How can a small helical protein cover a surface where oily and aromatic side chains lie among charged ones? That is the problem posed by this largely helical site on a bacterial plasmid stabilization protein.

Target sequence: MKARFIAPASLEPDEAVTYYEHQLPGLGYRFFRETSISIERILFMPDAWPKVGERTRRCMLKGFPYALFYVQEQQEILVTAVAHLHRDPEHYRNRIE

Starting 80-residue minibinder: SEEEELIALLKAGDSSFKTSMRILELASSVLKKAGKKVIRMVVEKLLSDSENIKDPKAKRKFRLSVLFKAMTVLLNANAQ

Predicted structure:
């Protein structure tokens, strides 16, 4: 099984990495690491995380106020957002199905 | 092969920006076969090697560039 990112979602992690690395050296790496690990966990157990829509699930990034939003489509996971949970929910809300 | 080139570049220990970006590109290709643990290990090595960069501004720029490329590799490897 593979994971794929829609275009808006593919840009969001770089913004977070930049923000956190400027807050404290090494924090951007921790964000990268948690994103990588969370994607692996989703691919291993796609049904383990709670739904937040009809078919969209939300996986919280450990230690960050961010989540991966995803749907399972056939043989793949489609990541629809990598978003800050408190900043502007309307930014990603139309991507929750 | 790309795996042979990757191993040679890692053994050489060159911390230059261009070589480090090439290492991440090669790791992306290998990632389709080797799994995501390999990309994290490569990133950790490159960030550890960045301690050899004496100019603080150059060091930070290099570390961010590694993280940006690593994220792109992570996202693209999962699209295949």
């Amino acid at each position: 099984m593979k994971a794929r990112f829609i275009a808006p979602a593919s840009l969001e992690p770089d913004e977070a990495v930049t923000y956190y690395e400027h807050q404290l050296p090494g924090l951007g790496y921790r964000f990268f690491r948690e994103t990588s690990i969370s994607i692996e966990r989703i691919l291993f157990m796609p049904d383990a995380w709670p739904k937040v829509g009809e078919r969209t699930r939300r996986c919280m990034l450990k230690g960050f106020p961010y989540a991966l939003f995803y749907v399972q489509e056939q043989q793949e996971i489609l990541v629809t957002a990598v978003a800050h949970l408190h900043r502007d929910p309307e930014h990603y809300r139309n991507r929750i199905e | 092969s790309e795996e042979e080139e990757l191993i040679a570049l890692l053994k050489a220990g060159d911390s230059s920006f261009k070589t480090s970006m090439r290492i991440l590109e090669l790791a992306s290709s290998v990632l389709k076969k080797a799994g995501k643990k390999v990309i994290r290990m490569v990133v950790e090595k490159l960030l550890s090697d960045s301690e050899n960069i004496k100019d603080p501004k150059a060091k930070r720029k290099f570390r961010l560039s590694v993280l940006f490329k690593a994220m792109t590799v992570l996202l693209n490897a999962n699209a295949q």

All structures and effects here come from computer prediction, not measurement. Each trial mutates the template, meaning the best binder so far.

Problem: What does leucine 67 to arginine do in the binder's fourth helix?

Solution: It is predicted to impair binding. Leu67 rests against target Val17, Gly28 and Tyr29, a largely nonpolar patch that probably suits a charge poorly. The variant cannot be placed reliably.

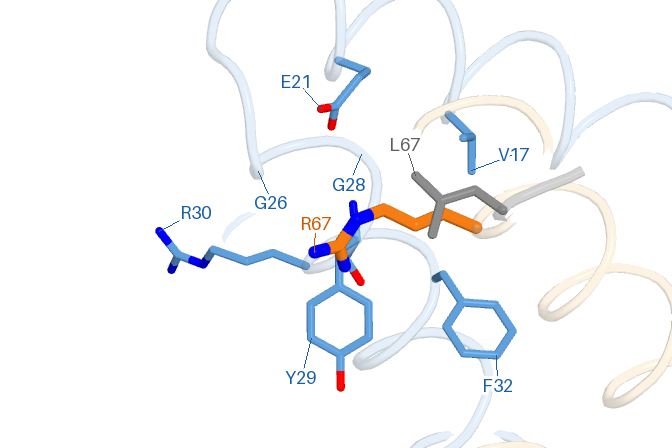
Leucine 67 to arginine, overlaid on the earlier pose near target Val17, Gly28 and Tyr29, with the old side chain gray, the new orange and target residues blue. Here and below, any dashes link polar atoms that lie close in one sampled model; the text counts only contacts that most of the models share.

Problem: What about leucine 67 to phenylalanine with phenylalanine 68 to tyrosine?

Solution: The calculation disfavors the pair and leaves its placement uncertain. Binder Phe68 lies against target Asp14 and Thr18. Both side chains grow, so crowding is plausible, but neither can be singled out.

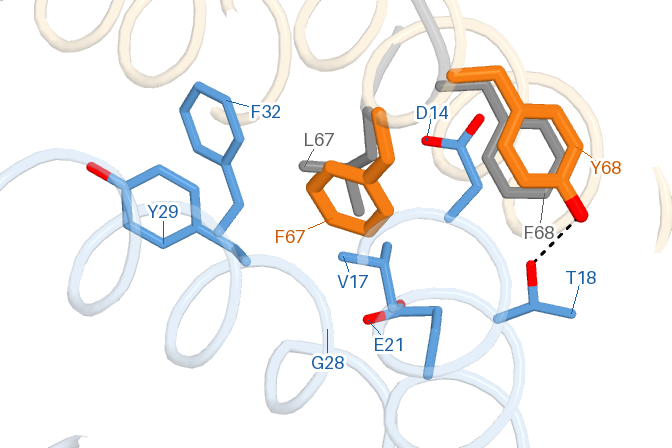
Leucine 67 to phenylalanine and phenylalanine 68 to tyrosine, near target Asp14, Thr18 and Tyr29.

Problem: How does arginine 60 to serine, earlier in that helix, fare?

Solution: It is predicted to weaken binding. Arg60 only grazes target His22, and the variant has no dependable pose, so the contacts do not explain the loss.

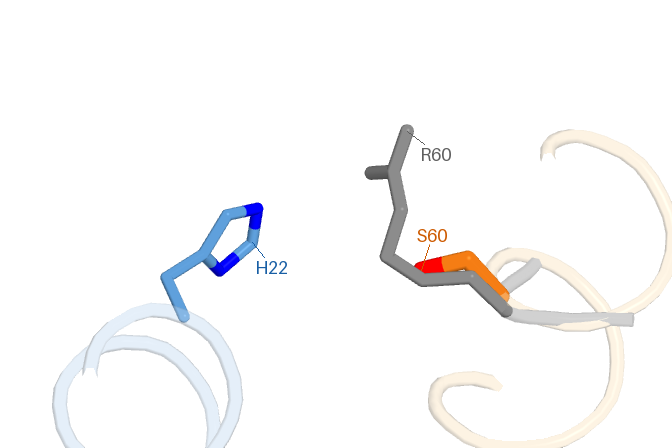
Arginine 60 to serine, overlaid on the earlier pose beside target His22.

Problem: What follows from phenylalanine 68 to arginine?

Solution: This is predicted to improve binding and enters the template. Arg68 keeps the contact with target Asp14 and adds a salt bridge, suggesting that a positive charge suits this acidic neighbor better than a ring does. Binder Leu67, Met71 and Leu75 also gain contacts with target Glu21, Phe31 and Pro13, respectively.

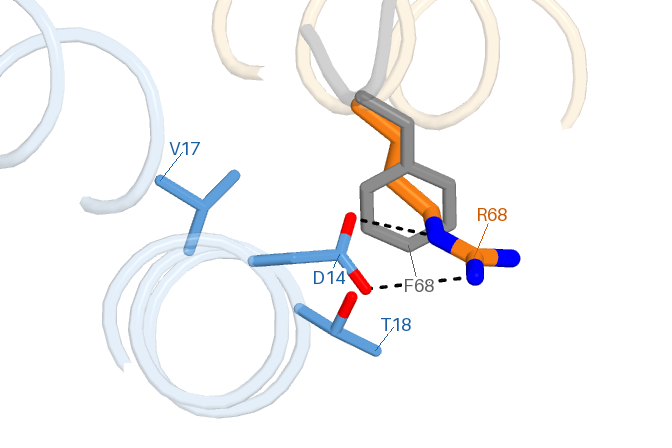
Phenylalanine 68 to arginine, near target Asp14, Val17 and Thr18.

Problem: What happens with leucine 67 to methionine plus methionine 71 to leucine?

Solution: The swap is predicted to be harmful, and no clear binding pose emerges. Met71 reaches target Pro13, Phe31, Phe32 and Thr35. Both positions stay hydrophobic, so shape probably matters at one or both.

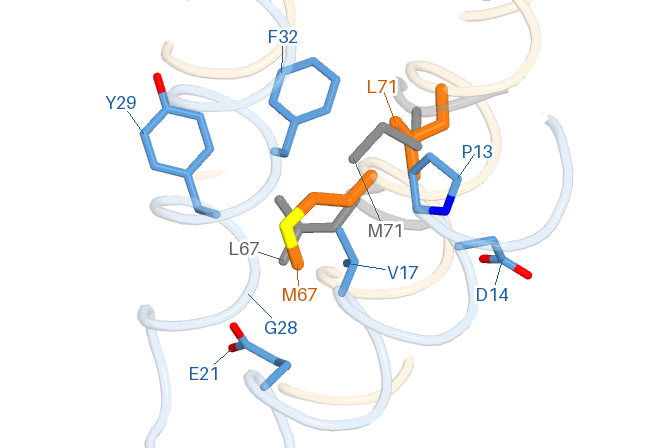
Leucine 67 to methionine and methionine 71 to leucine, near target Pro13, Val17 and Phe32.

Problem: In the third helix, what do valine 43 to alanine and glutamate 44 to aspartate do?

Solution: They are predicted to be harmless but bring no gain, so the template stays. Ala43 keeps target Phe32 but loses Tyr29, while Asp44 touches that tyrosine without glutamate's hydrogen bond. That bond appears dispensable here.

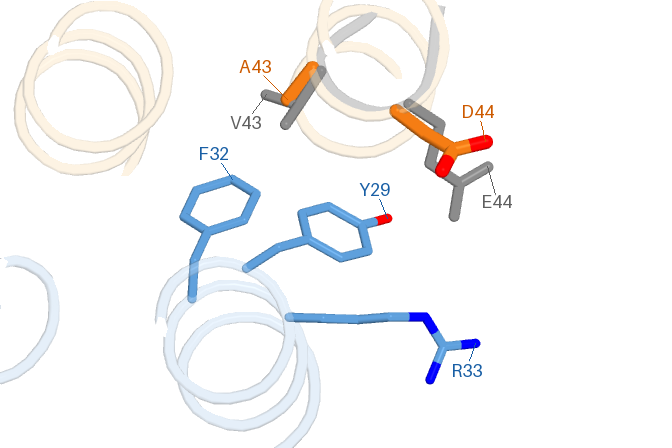
Valine 43 to alanine and glutamate 44 to aspartate, near target Tyr29 and Phe32.

Problem: Back in the fourth helix, how does leucine 64 to alanine fare?

Solution: The calculation favors it, and it is kept. Leu64 touches target Thr18, Glu21 and His22, whereas Ala64 touches only Thr18. Less oily bulk beside these polar residues may let neighbors settle: binder Arg63 now meets target Glu21, although binder Arg68 loses its salt bridge.

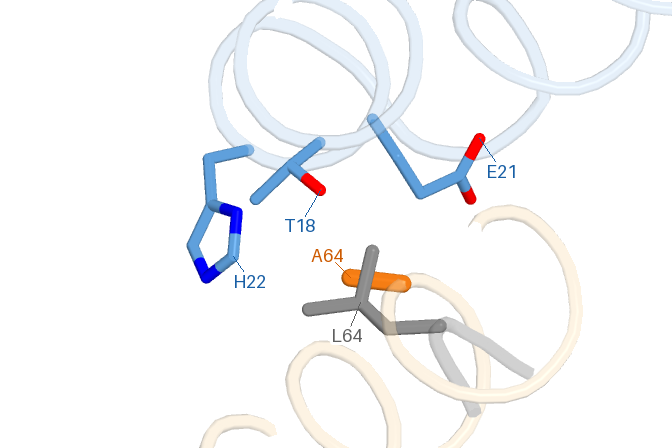
Leucine 64 to alanine, near target Thr18, Glu21 and His22.

Problem: What comes of leucine 67 to isoleucine with methionine 71 to serine?

Solution: The pair is predicted to weaken binding greatly. Both original residues touch target Phe32 and surrounding nonpolar groups. Isoleucine branches closer to the backbone and serine is small and polar, so either could spoil the fit, though no trustworthy pose shows how.

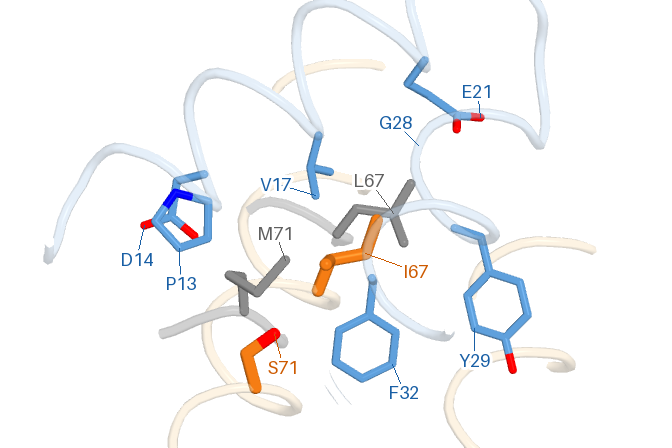
Leucine 67 to isoleucine and methionine 71 to serine, near target Pro13, Tyr29 and Phe32.

Problem: What does arginine 68 to proline do?

Solution: It is strongly disfavored by the calculation, which cannot settle on a pose. In this template Arg68 hydrogen-bonds to the backbone of target Asp14. Proline cannot donate that bond and probably distorts the binder's helix.

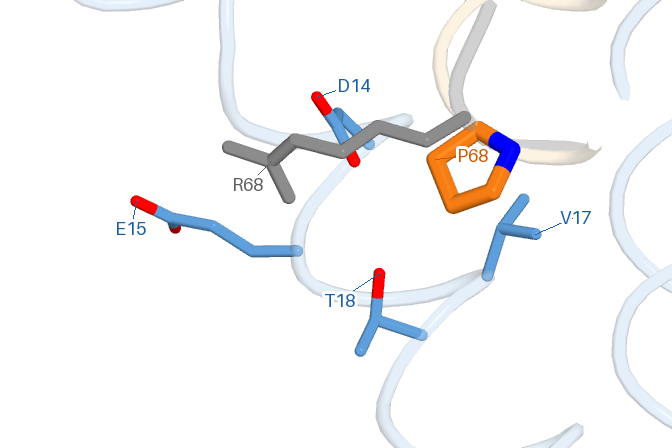
Arginine 68 to proline, near target Asp14, Val17 and Thr18.

Problem: In the second helix, what about serine 20 to lysine with leucine 31 to methionine?

Solution: Together they are predicted to strengthen binding, and both join the template. Neither position touches the target consistently, before or after. Binder Arg40 gives up its bonds to target Ser36 and Glu40 and approaches the target's like-charged Arg33, so the contacts leave the gain unexplained.

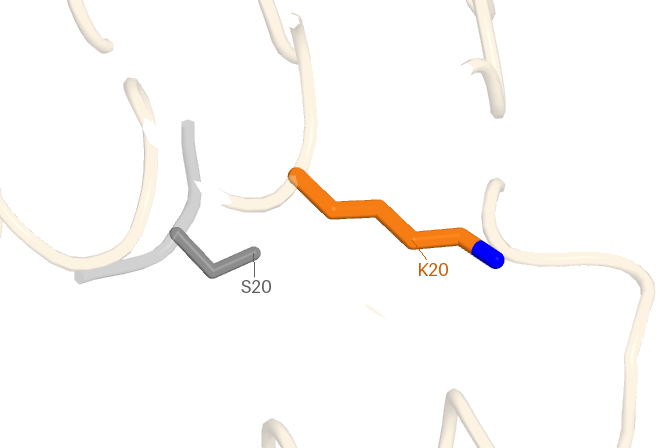
Serine 20 to lysine, with the old binder overlaid on the new pose and no target residue close enough to draw.

Problem: How does arginine 40 to methionine fare alongside leucine 67 to phenylalanine?

Solution: The combination is predicted to be very harmful and yields no reliable pose. It removes a positive charge near target Arg33 but replaces the leucine lying against target Val17 and Tyr29. The ring may fit poorly, though it is again not tested alone.

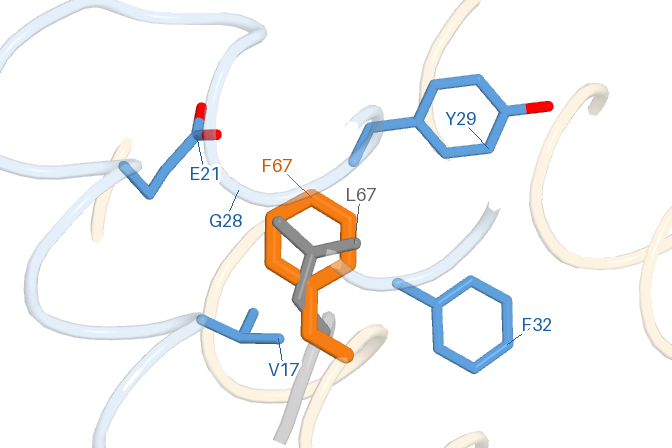
Leucine 67 to phenylalanine, near target Val17, Tyr29 and Phe32.

Problem: What is the effect of isoleucine 39 to leucine in the third helix?

Solution: It is predicted to impair binding. Either side chain touches target Phe32, but binder Val43 loses its contact with that ring. Altered branching may disturb local packing, although this one contact is thin evidence.

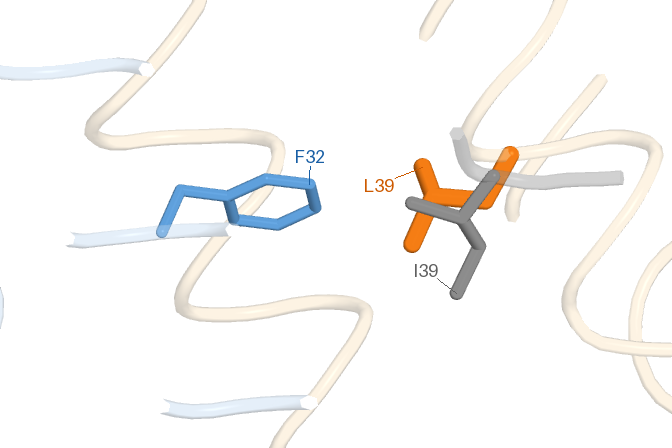
Isoleucine 39 to leucine, beside target Phe32.

Problem: What do phenylalanine 17 to isoleucine and serine 28 to glycine do in the second helix?

Solution: They are predicted to be helpful, and both are carried forward. Neither position makes lasting target contact, so the effect may be indirect. Binder Val43 loses target Phe32 here too, so that contact alone does not decide the outcome.

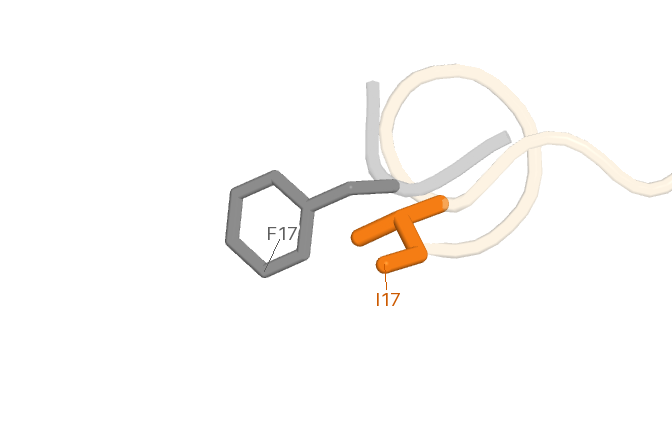
Phenylalanine 17 to isoleucine, with no target residue close enough to draw.

Problem: What about arginine 68 to asparagine with alanine 79 to lysine, near the binder's end?

Solution: The calculation strongly disfavors them. Arg68 by now only brushes the target, and Asn68 gains a hydrogen bond to target Thr18. However, binder positions 78 and 79 both lose their backbone hydrogen bonds to Ala3 in a target strand, which may unfasten the helix end.

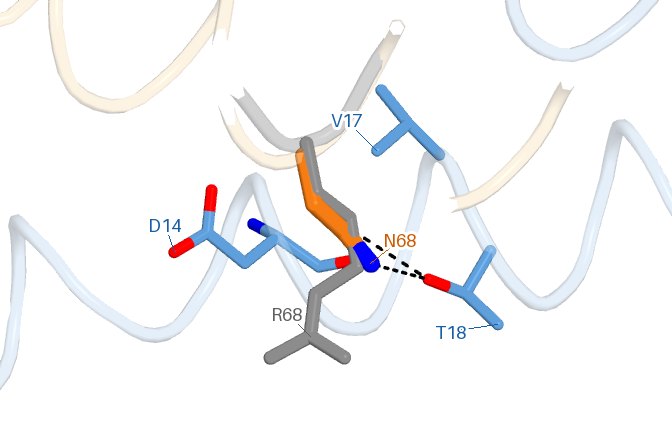
Arginine 68 to asparagine, near target Asp14, Val17 and Thr18.

Problem: How does arginine 63 to tyrosine, in the fourth helix, fare?

Solution: It is predicted to impair binding severely, leaving the pose unresolved. Arg63 lies against target Glu21 and forms a salt bridge with it. Neutral tyrosine cannot replace that charge pairing, a likely reason for the loss.

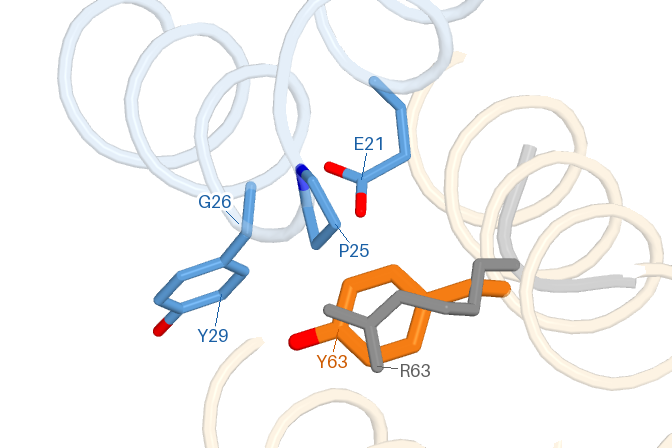
Arginine 63 to tyrosine, near target Glu21, Pro25 and Tyr29.

Problem: What follows from methionine 71 to alanine with asparagine 78 to valine?

Solution: These are predicted to weaken binding sharply. Alanine is probably too short to fill methionine's place among target Pro13, Phe31 and Phe32, while valine might disturb the backbone bond to target Ala3. Either could be responsible, and the variant's placement is uncertain.

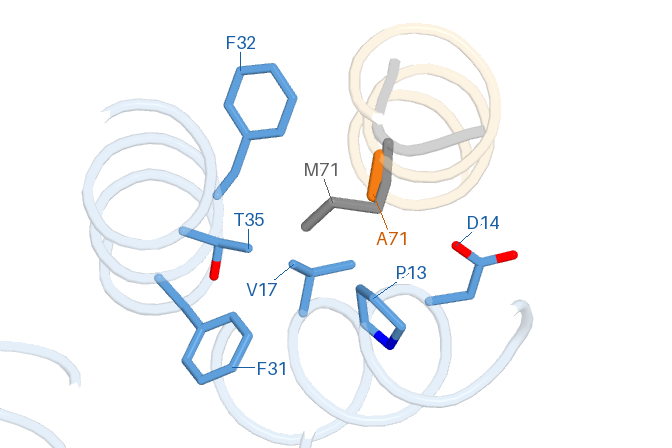
Methionine 71 to alanine, near target Pro13, Phe31, Phe32 and Thr35.

Problem: What does arginine 68 to glutamine do?

Solution: It is disfavored by the calculation. Gln68 hydrogen-bonds to target Thr18, where arginine makes only glancing contact. Positive charge near target Asp14 may therefore be useful even without a steady salt bridge.

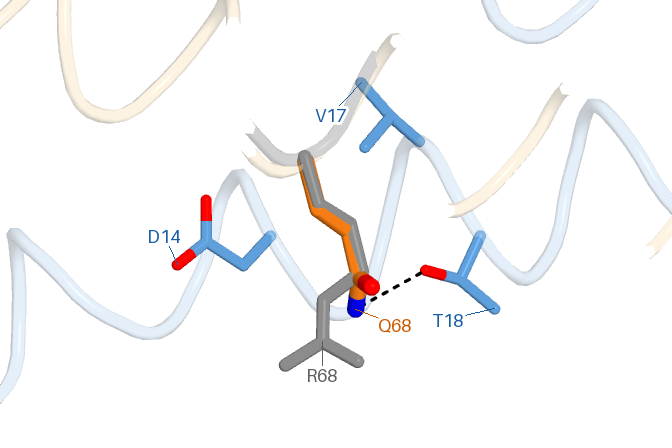
Arginine 68 to glutamine, near target Asp14, Val17 and Thr18.

Problem: What happens with leucine 75 to aspartate plus alanine 79 to glycine?

Solution: The pair is predicted to be very harmful. Leu75 touches target Phe5 and Ser10, while Asp75 keeps only Phe5, setting a charge against a nonpolar ring. Both backbone bonds to target Ala3 also vanish, perhaps because glycine loosens the helix end. The two effects cannot be separated.

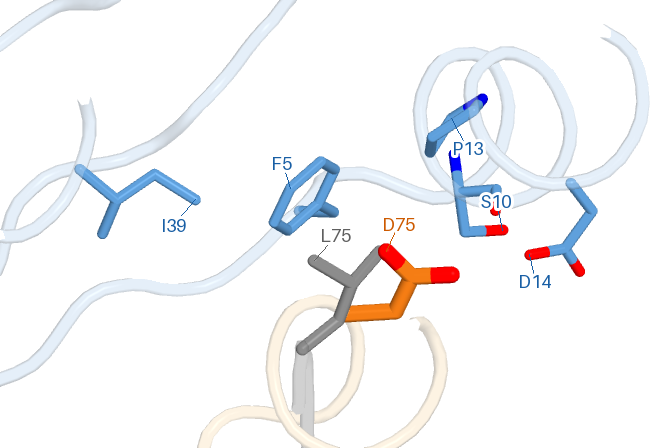
Leucine 75 to aspartate, near target Phe5, Ser10 and Pro13.

The best design overall is: SEEEELIALLKAGDSSIKTKMRILELAGSVMKKAGKKVIRMVVEKLLSDSENIKDPKAKRKFRASVLRKAMTVLLNANAQ

It carries Ile17, Lys20, Gly28, Met31, Ala64 and Arg68. The calculation strongly favors it over the start and models its interface with confidence.

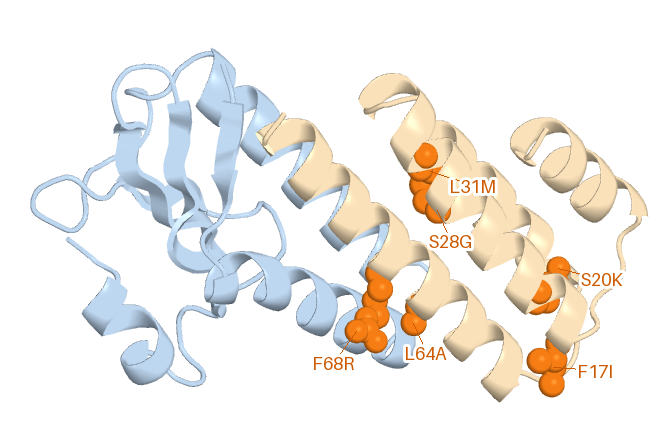
The final complex, with the target pale blue, the binder pale orange and side chains that differ from the start as orange spheres.

The predictions favor a hydrophobic stripe of binder Leu67, Ala70, Met71, Leu74 and Leu75, running across target Tyr29 and Phe32 toward Phe5, with binder Ile39 alongside. At its edge they favor arginine at 63 for target Glu21, a small side chain at 64, and arginine at 68 near target Asp14. They also favor keeping binder Asn78 and Ala79, whose backbones bond to target Ala3, and, for less clear reasons, binder Arg60 and the paired second-helix mutations.

They disfavor arginine at 67, proline or glutamine in place of Arg68, and tyrosine at 63. Every combination tried that reshapes, shortens or adds charge to the hydrophobic stripe is disfavored too, as are those that release the helix end from the target strand.